MKYTIFSIDYSRLHYIQKMLPKLEGWEHVRVSTVDGRDIDELREAQAKHPYAVNWDARLGHLGIWYSVLNAIEKAPIVTFEDDALLHEDFQLNFEQRVAELPDDWDFFSLFIPRDSDKMFDERRDGVSRTLTKVYQRYGGVSMMYSENGARKIKALLERDGLTGQYDDTLYMYAKAGELNGYCSKPTWADLVYITGLEKSIVQETDYA Target, a glycosyltransferase (possibly a single domain of it):
MRRFNERERKTVDELEEVRDKAGQEARENGGDDSKDAVLYRNVQHFLDQLVAGRITIEELENIAKAVDIQQ Starting binder, a 71-residue minibinder:

Folding the sequences together gives this model.
């Protein structure tokens, strides 16, 4: 599987190094991560992805949006945020989930919060033994995009511009029936988590 | 003082070069909060962790890969 990891600086190397053993045999694809704090990087990204910005965006949210847009040019691809924590059996579980994806899938969220089960409705959203349609906003931590999904996302952004954070936008389009978005059912949420940040790498570096 | 075997020496040499280049760039262009200054400090930290026996050579190799995928 092709993958990329979004990182804007070198403060998260300890998280990334923990991910890499669980991605053994996958193809790392070099994708430019856009740092929203760097005005020149933002301007270059905006020139490459010239969608209208139709919300009062924070620069970091624009940066990650442009990073996602760079990544989906390489679809099919899996993206990871640099604080993603992969399950011990990640690749086995991933293969099992992907085998159940409907042929018309546009994106698959590898992340689902543990407390998201309140919003799940099997009759409304269930699609297979382990998969469901996306049914709430989860956060972006890890996504997989199809080539068709990448094409549809670009077309929707040409229509609407950037109207919110990328993860919220994908879920909004999926809820409206404009993207075919899927994730694991709550009882099958065994792919990607978020590490609790007990100490930042910046604090550890400052001690050196 | 810990001697490095050939496997360790390869990765240590690679990361020392990355560290030294990042340190030069930070001094010339960036200052203490630049990406290069962060890279310098983090690479030095993990080199020190290997010397102290707090991480394995496999972990340091994964640090080198993590640096490479961000460049």
């Amino acid at each position: 599987m092709k993958y990329t990891i979004f990182s804007i600086d070198y403060s998260r190397l300890h998280y990334i190094q923990k991910m890499l053993p669980k991605l053994e045999g996958w193809e790392h694809v070099r994708v430019s991560t856009v740092d929203g704090r760097d005005i020149d990087e933002l301007r270059e990204a905006q020139a490459k992805h010239p969608y209208a910005v139709n919300w009062d965006a924070r620069l970091g949210h624009l940066g990650i949006w442009y990073s996602v847009l760079n990544a989906i040019e390489k679809a099919p691809i899996v993206t990871f945020e640099d604080d993603a924590l992969l399950h011990e059996d990640f690749q086995l579980n991933f293969e099992q989930r992907v085998a159940e994806l409907p042929d018309d899938w546009d994106f698959f969220s590898l992340f689902i919060p543990r407390d998201s089960d309140k919003m799940f409705d099997e009759r409304r959203d269930g699609v297979s033994r382990t998969l469901t349609k996306v049914y709430q906003r989860y956060g972006g931590v890890s996504m997989m995009y199809s080539e068709n999904g990448a094409r549809k996302i670009k077309a929707l952004l040409e229509r609407d511009g950037l109207t919110g954070q990328y993860d919220d936008t994908l879920y909004m389009y999926a809820k409206a029936g404009e993207l075919n978005g899927y994730c694991s059912k709550p009882t099958w949420a065994d792919l990607v988590y978020i590490t609790g940040l007990e100490k930042s790498i910046v604090q550890e570096t400052d001690y050196a | 003082m810990r001697r490095f075997n050939e496997r360790e020496r390869k990765t240590v040499d690679e990361l020392e070069e990355v560290r030294d280049k990042a340190g030069q760039e930070a001094r010339e262009n960036g200052g203490d909060d630049s990406k290069d200054a962060v890279l310098y400090r983090n690479v030095q930290h993990f080199l020190d962790q290997l010397v102290a026996g707090r991480i394995t050579i496999e972990e340091l190799e994964n640090i080198a890969k993590a640096v490479d995928i961000q460049q």

Every structure and every binding effect described here is computed, not measured, so whether any of these designs really binds is unknown.

## Step 1: K35L/N62E/A66F

These three mutations together are predicted to be strongly deleterious, and the baseline stays as it was. In the baseline, binder K35 on helix 2 hydrogen-bonds through its side chain to the backbone of target I8 and forms salt bridges with target D35 and E41. On helix 3, N62 packs against target Q17, L20 and P21, while A66 rests on I16. The triple mutant settles into no reliable pose, so its new contacts cannot be read. One likely factor is that leucine has no charge with which to answer the two target acids.

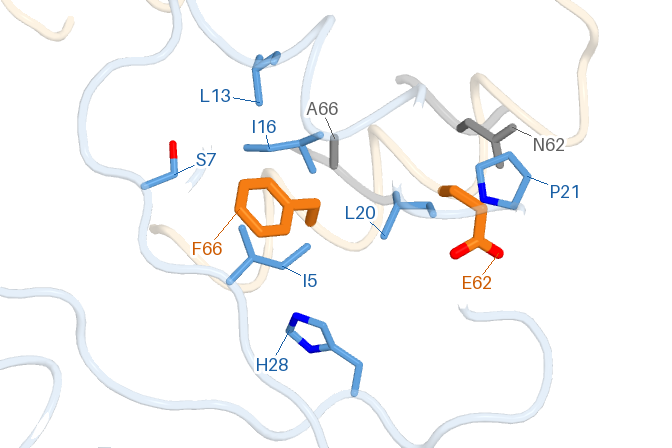
Binder mutations A66F and N62E near target I16, L20 and P21, with old side chains in gray, new ones in orange and target residues in blue. These views use one predicted model apiece and draw its polar contacts as dashes; the text follows the consensus of the predictions, so the two can differ.

## Step 2: I63F

This single mutation is predicted to be beneficial, and F63 joins the baseline. Position 63 is on helix 3, where isoleucine packs against target L13 and Q17. Phenylalanine touches the same two residues, perhaps covering them more fully because it is larger. Other contacts shift too. Binder K35 gains packing on target D9 and Y10 but loses its salt bridge with E41, and binder N42 now hydrogen-bonds to the backbone of Y10. F46 lets go of L13, and N62 of Q17.

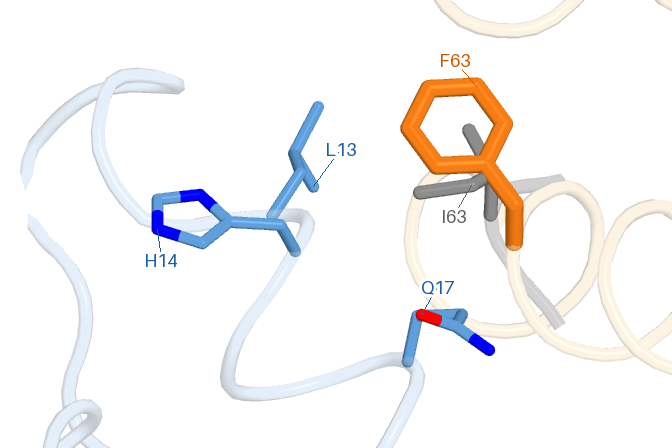
Binder mutation I63F beside target L13, H14 and Q17.

## Step 3: E59D/N62E/D68E

The modelled interaction gets much weaker with this trio, and none of it is kept. All three residues are on helix 3. In the baseline, E59 makes only marginal contact with target Q17, N62 packs on P21, and D68 pairs with R30 through both a salt bridge and a backbone hydrogen bond. The model offers no dependable pose for the mutant. D68E and E59D preserve charge, whereas N62E introduces a negative charge against a nonpolar proline, which may be part of the problem. The three effects cannot be separated.

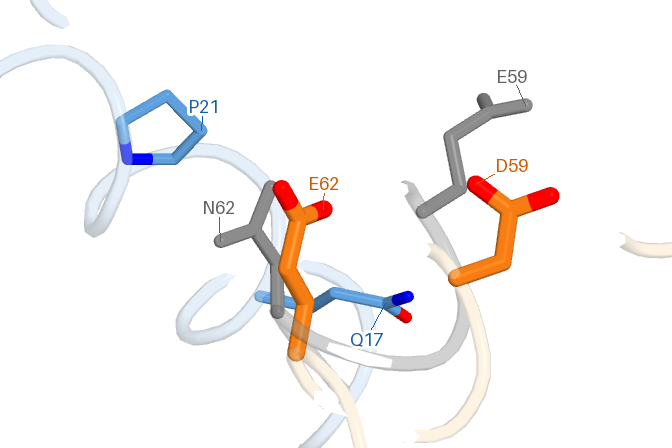
Binder mutations N62E and E59D near target Q17 and P21.

## Step 4: Q70V

Alone, this mutation is expected to reduce affinity greatly, so Q70 stays in the baseline. Near the end of helix 3, Q70 hydrogen-bonds to target S7 and packs against S7, Y10, L13 and I16. Valine cannot make that hydrogen bond, but no trustworthy pose emerges for the mutant, and the contacts do not show whether this one loss accounts for so large a drop.

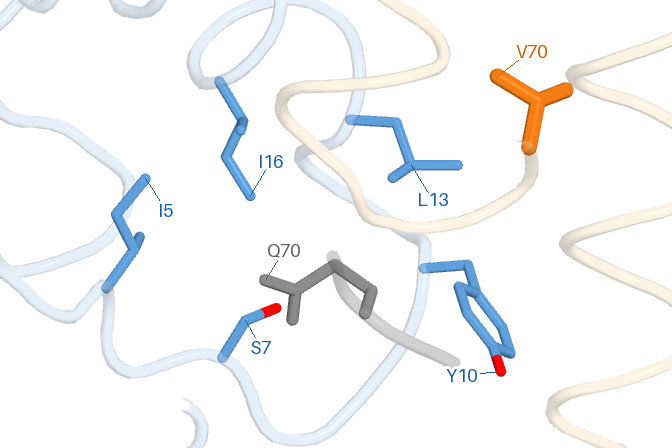
Binder mutation Q70V, laid onto the earlier design's pose, near target S7, Y10, L13 and I16.

## Step 5: L39F/F46W

This pair of helix 2 mutations is predicted to be strongly deleterious, and the baseline is unchanged. Locally, little seems lost: F39 keeps the packing on target Y10 and adds L13, while W46 still covers H14 and Q17, as F46 did. The damage shows elsewhere on the helix. Binder K35 loses its hydrogen bond to the I8 backbone and its packing on D9, and N42 loses its bond to the Y10 backbone. The extra bulk of the new aromatic rings may disturb these neighbours, despite new contacts from E59, N62 and I69.

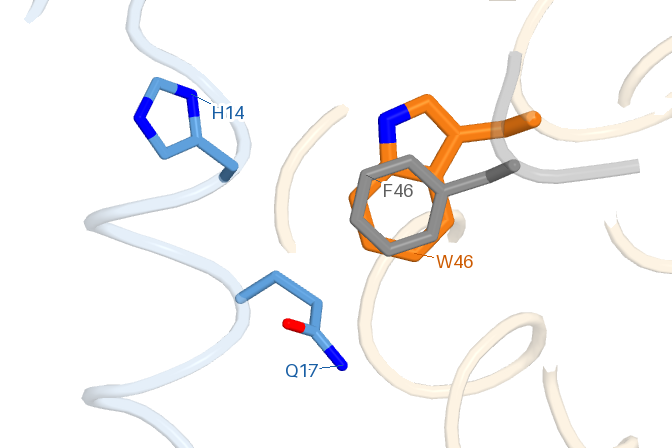
Binder mutation F46W against target H14 and Q17.

## Step 6: N42K/E59A/I69V

Affinity is expected to fall sharply with these mutations, and the baseline holds. On helix 2, N42 hydrogen-bonds to the backbone of target Y10; K42 only packs on Y10 and S11. On helix 3, E59 gives up a marginal contact with Q17. I69 packs on L20 and H28 and forms a backbone hydrogen bond with R30, while V69 loses L20 and that bond but touches I5, I16 and H28. K35 also loses its hold on I8 and D9, and F46 its packing on H14. New hydrogen bonds from N62, Q70 and Q71 do not compensate. The shorter valine may simply reach less of the surface than isoleucine.

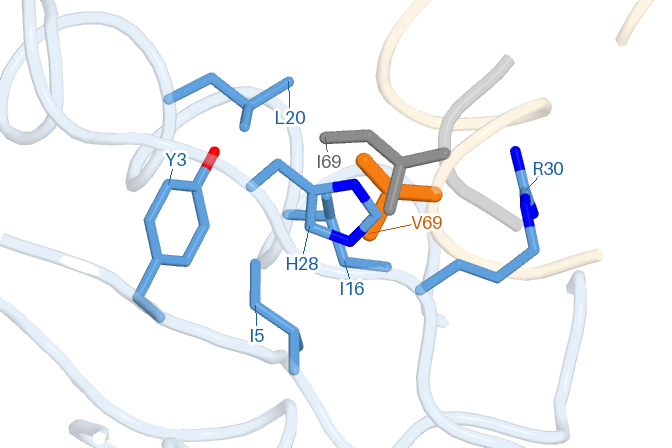
Binder mutation I69V near target I5, I16, L20, H28 and R30.

## Step 7: Y40F/N62Y

The modelled interaction gets stronger with this pair, and both mutations enter the baseline. Position 40, on helix 2, has no steady target contact before or after. At position 62, on helix 3, asparagine packs only on target P21, whereas tyrosine packs on L20, P21 and E24 and hydrogen-bonds to E24. A large aromatic residue with a polar hydroxyl plausibly suits this mixed patch, though the pair was not tested one mutation at a time. Nearby, E59 gains a backbone hydrogen bond to Q17, and K65 packs on L20.

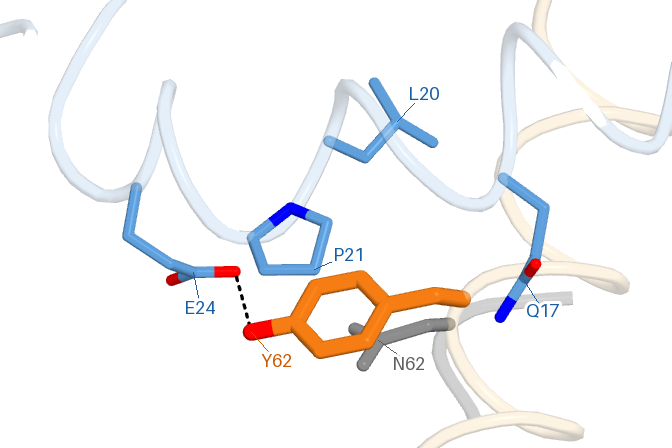
Binder mutation N62Y beside target Q17, L20, P21 and E24.

## Step 8: T11V/K35R

The predicted effect is neutral, and neither mutation is carried forward. T11, on helix 1, makes no steady target contact, and nor does V11. On helix 2, K35 hydrogen-bonds to the I8 backbone, packs on D9 and Y10, and forms a salt bridge with target D35. R35 retains the I8 bond and the Y10 packing but loses the other two contacts. Keeping a positive charge here may be enough to hold the prediction level.

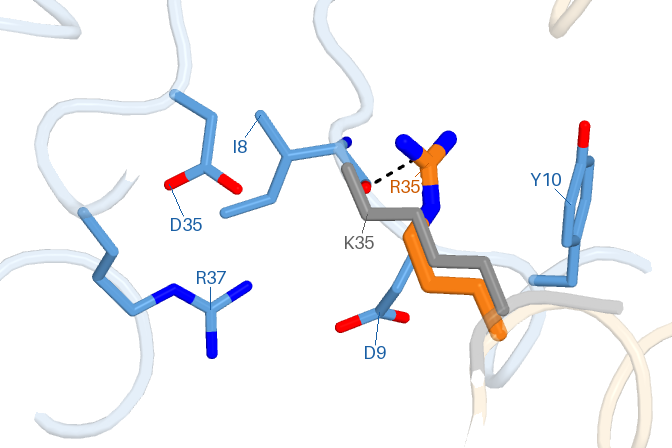
Binder mutation K35R near target I8, D9, Y10 and D35.

## Step 9: F46Q/Q49R

These helix 2 mutations are predicted to be strongly deleterious, and the baseline does not change. F46 packs on target H14 and Q17, but Q46 keeps no more than a slight contact with Q17. Position 49 has no steady target contact in either version. Glutamine is polar and lacks an aromatic ring, so it probably makes a poor substitute for phenylalanine's packing. Binder K35 also loses its I8 bond and D9 packing, and A66 its contact with Q17.

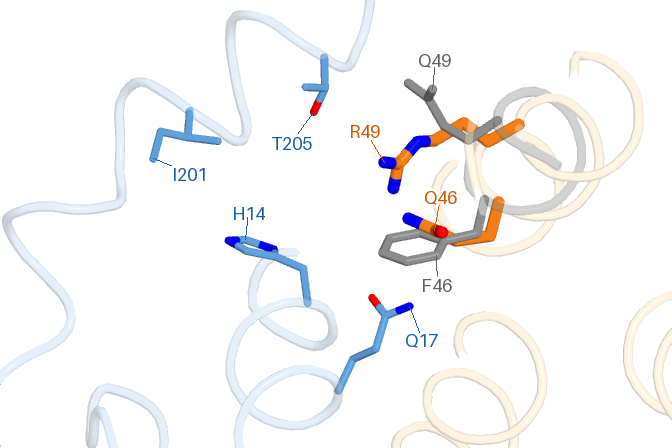
Binder mutations F46Q and Q49R near target H14, Q17, I201 and T205.

## Step 10: V38I/K65E/Q70V

Together these mutations are expected to reduce affinity greatly, and all three are dropped. V38, on helix 2, packs on target Y10 and S11. On helix 3, K65 packs on L20, while Q70 hydrogen-bonds to S7 and to the backbone of D9 and packs on S7, Y10 and L13. The mutant yields no pose worth interpreting. K65E reverses a charge in the neighbourhood of target E24, so repulsion may contribute.

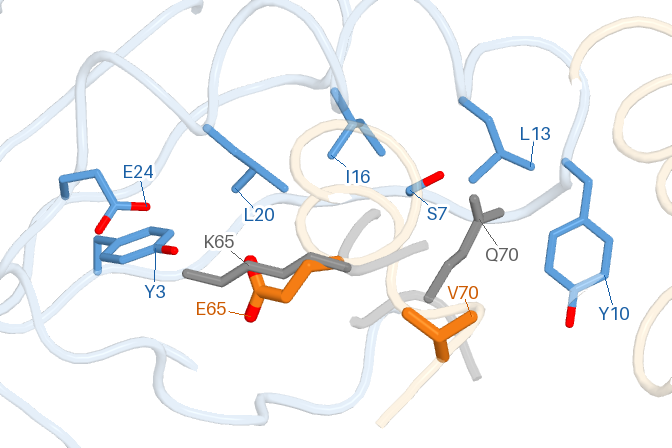
Binder mutations Q70V and K65E, laid onto the earlier design's pose, near target S7, Y10, L20 and E24.

## Step 11: V38F/L39V

The modelled interaction becomes far weaker with this helix 2 pair, and the baseline remains. V38 packs on target Y10 and S11; F38 manages only a faint touch on Y10. Position 39 packs on Y10 as either leucine or valine. Binder K35 loses its I8 hydrogen bond, its D9 packing and its salt bridge with target D35. Phenylalanine may be too large for the space that V38 occupies.

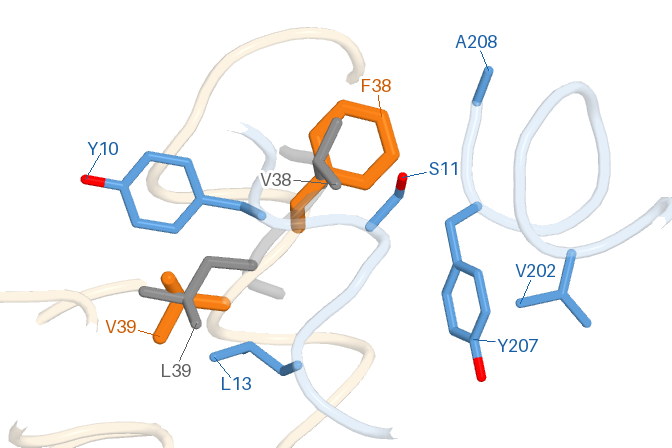
Binder mutations V38F and L39V near target Y10, S11 and L13.

## Step 12: K35A/N42L/Y62M

This combination is predicted to be strongly deleterious and is not kept. In the baseline, K35 bonds to the I8 backbone, packs on D9 and Y10, and pairs with target D35. N42 bonds to the Y10 backbone and packs on L13 and V202. Y62 packs on L20, P21 and E24 and hydrogen-bonds to E24. The mutant's pose is too uncertain to read, but none of the three new side chains can form the hydrogen bonds of the old ones, which may explain much of the loss.

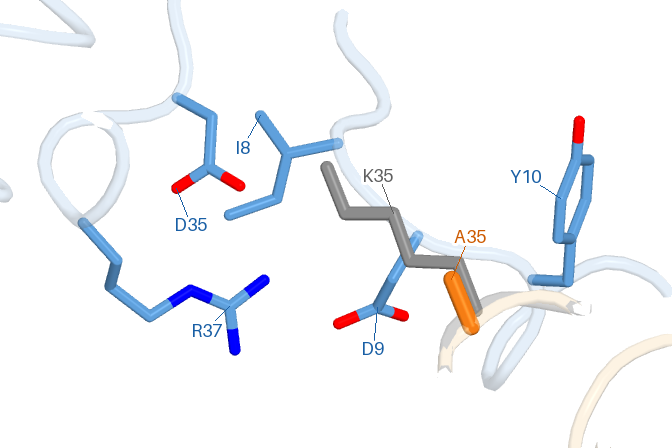
Binder mutation K35A, laid onto the earlier design's pose, near target I8, D9, Y10 and D35.

## Step 13: F63N/A66E/Q70R

These helix 3 mutations are expected to cut affinity severely, and the baseline stands. F63 packs on target L13 and Q17, A66 on I16 and Q17, and Q70 on S7, Y10 and L13, with hydrogen bonds to S7 and the D9 backbone. No clear binding pose survives. Polar or charged side chains now face L13 and I16, both nonpolar, which is a plausible cause, though the shares of the three mutations are unknown.

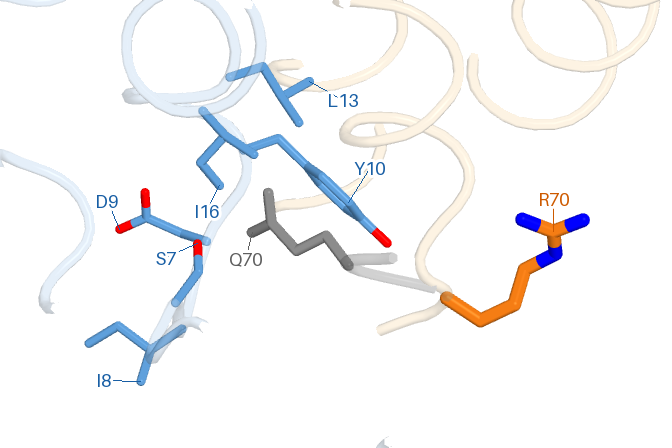
Binder mutation Q70R, laid onto the earlier design's pose, near target S7, D9, Y10 and L13.

## Step 14: K35R/D68E/Q70V

As a set, these mutations are predicted to be beneficial, and all three enter the baseline. R35 keeps its side-chain bond to the I8 backbone and its packing on D9 and Y10, but not the salt bridge with target D35. E68 keeps the backbone hydrogen bond to R30 and loses the salt bridge. V70 still packs on S7, Y10 and L13, without Q70's hydrogen bonds. Binder I69 gains packing on I5. On balance the contacts do not explain the improvement. Since Q70V alone fared badly in step 4, its effect seems to depend on the surrounding sequence.

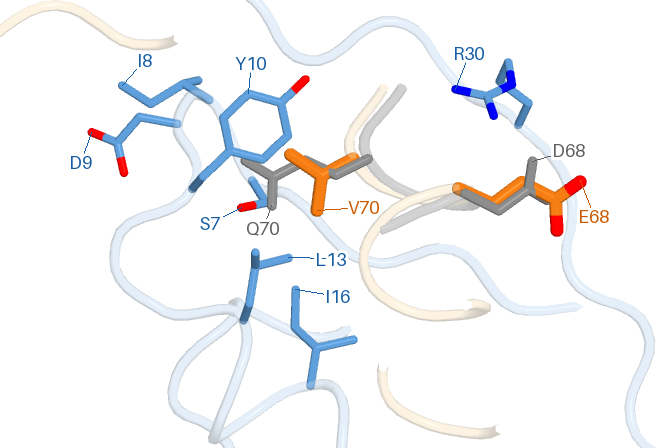
Binder mutations Q70V and D68E near target S7, Y10, L13 and R30.

## Step 15: T11V

The prediction for this helix 1 mutation is neutral, and T11 is retained. Neither threonine nor valine makes a steady contact with the target, which probably explains why the exchange matters so little. The only listed difference is that binder R35 no longer packs on D9.

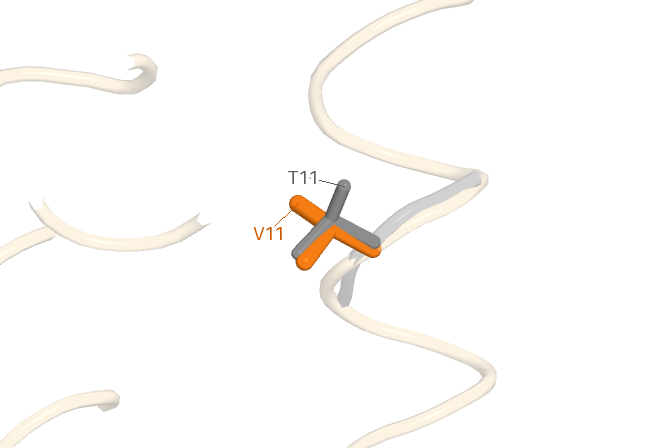
Binder mutation T11V, with no target residue close enough to be drawn.

## Step 16: V38M/Y62I/K65R

Affinity is expected to drop steeply with this trio, and the baseline is kept. M38 packs on target Y10 and S11, as V38 does, and adds D9. R65 exchanges packing on L20 for a salt bridge with E24. I62 packs on Q17, L20 and P21 but loses both the packing and the hydrogen bond that Y62 shares with E24. Isoleucine has no polar group to replace that bond, a possible reason for the decline, though the new contacts elsewhere look favourable.

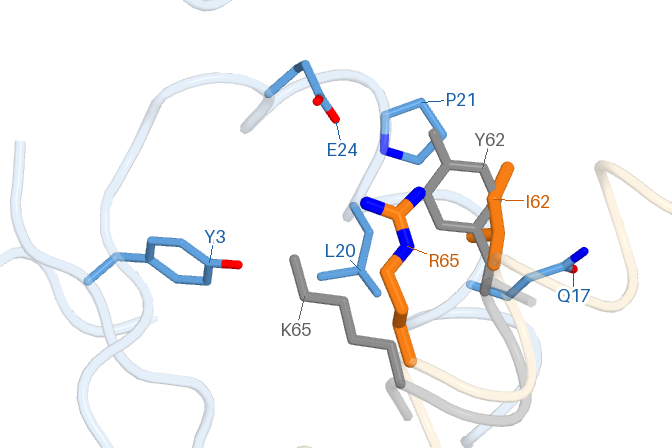
Binder mutations Y62I and K65R near target Q17, L20, P21 and E24.

## Step 17: A66G/I69E/Q71S

This set is predicted to be strongly deleterious, leaving the baseline as it was. A66 packs on target I16. I69 packs on I5, L20 and H28 and has a backbone hydrogen bond to R30. Q71, in the loop after helix 3, packs on Y10. The model finds no convincing arrangement for the mutant. Glutamate at 69 would set a charge against nonpolar I5 and L20, a likely contributor.

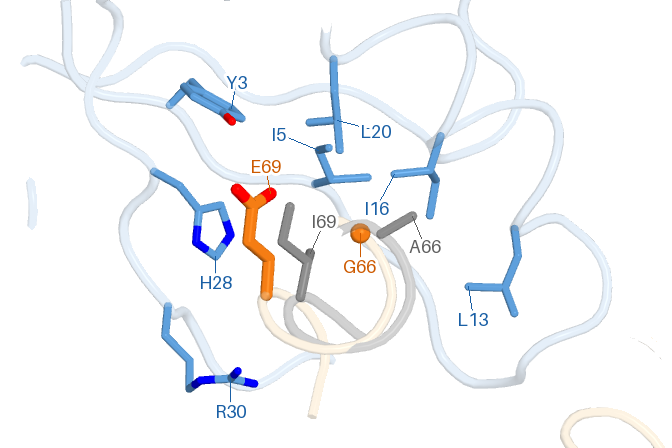
Binder mutations I69E and A66G, laid onto the earlier design's pose, near target I5, I16, L20 and H28.

## Step 18: H45L/A66E/V70N

The modelled interaction weakens greatly here, and none of the mutations is adopted. H45, on helix 2, has no steady target contact. On helix 3, A66 packs on target I16, and V70 on S7, Y10 and L13. No reliable pose is available for comparison. Glutamate and asparagine would bring charge and polarity to places where the baseline packs on nonpolar residues, which may be unfavourable.

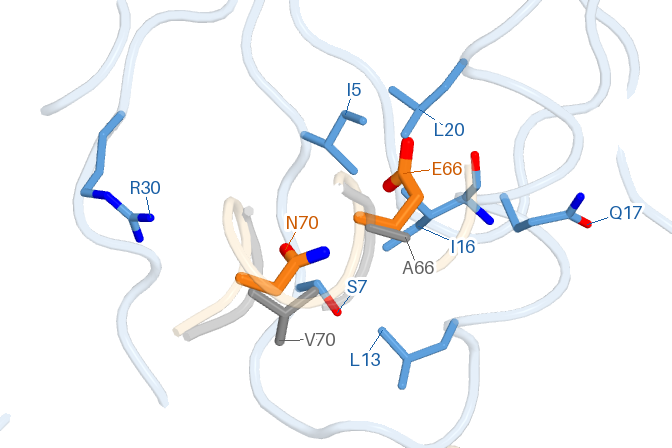
Binder mutations V70N and A66E, laid onto the earlier design's pose, near target S7, L13 and I16.

## The final design

The best design overall is the baseline from step 14. It carries K35R, Y40F, N62Y, I63F, D68E and Q70V, and is predicted to bind far better than the start.

MRRFNERERKTVDELEEVRDKAGQEARENGGDDSRDAVLFRNVQHFLDQLVAGRITIEELEYFAKAVEIVQ Final binder:

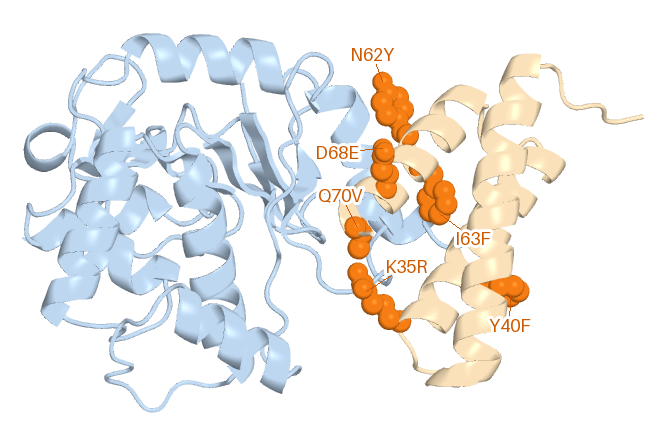
The whole final complex, with the target in pale blue, the binder in pale orange, and the side chains that differ from the start as orange spheres.

## What this target wants from a binder

The predictions favor two binder helices with distinct roles. On helix 2, position 35 needs a positive charge and a side chain able to hydrogen-bond to the I8 backbone; lysine and arginine both serve, while leucine and alanine appear only in failing sets. Asparagine at 42 suits the Y10 backbone. V38, L39 and F46 are best left alone, since every replacement tried, larger or smaller, came in a set that did poorly.

On helix 3, phenylalanine at 63 is the clearest gain, as it was tested alone. Tyrosine at 62 fits the patch formed by L20, P21 and E24, though it arrived with Y40F. Position 66 favors small alanine: glycine, phenylalanine and glutamate all sat in failing sets. Isoleucine at 69 suits I5, L20 and H28, and K65 is best kept. Position 68 accepts either acid, at least in the right company.

Position 70 calls for caution: valine fails alone but belongs to the best design. In general, avoid placing charge against L13, I16 or L20, and avoid losing the bonds to the I8 and Y10 backbones. Most of these warnings come from combined mutations, so they are leads rather than settled rules.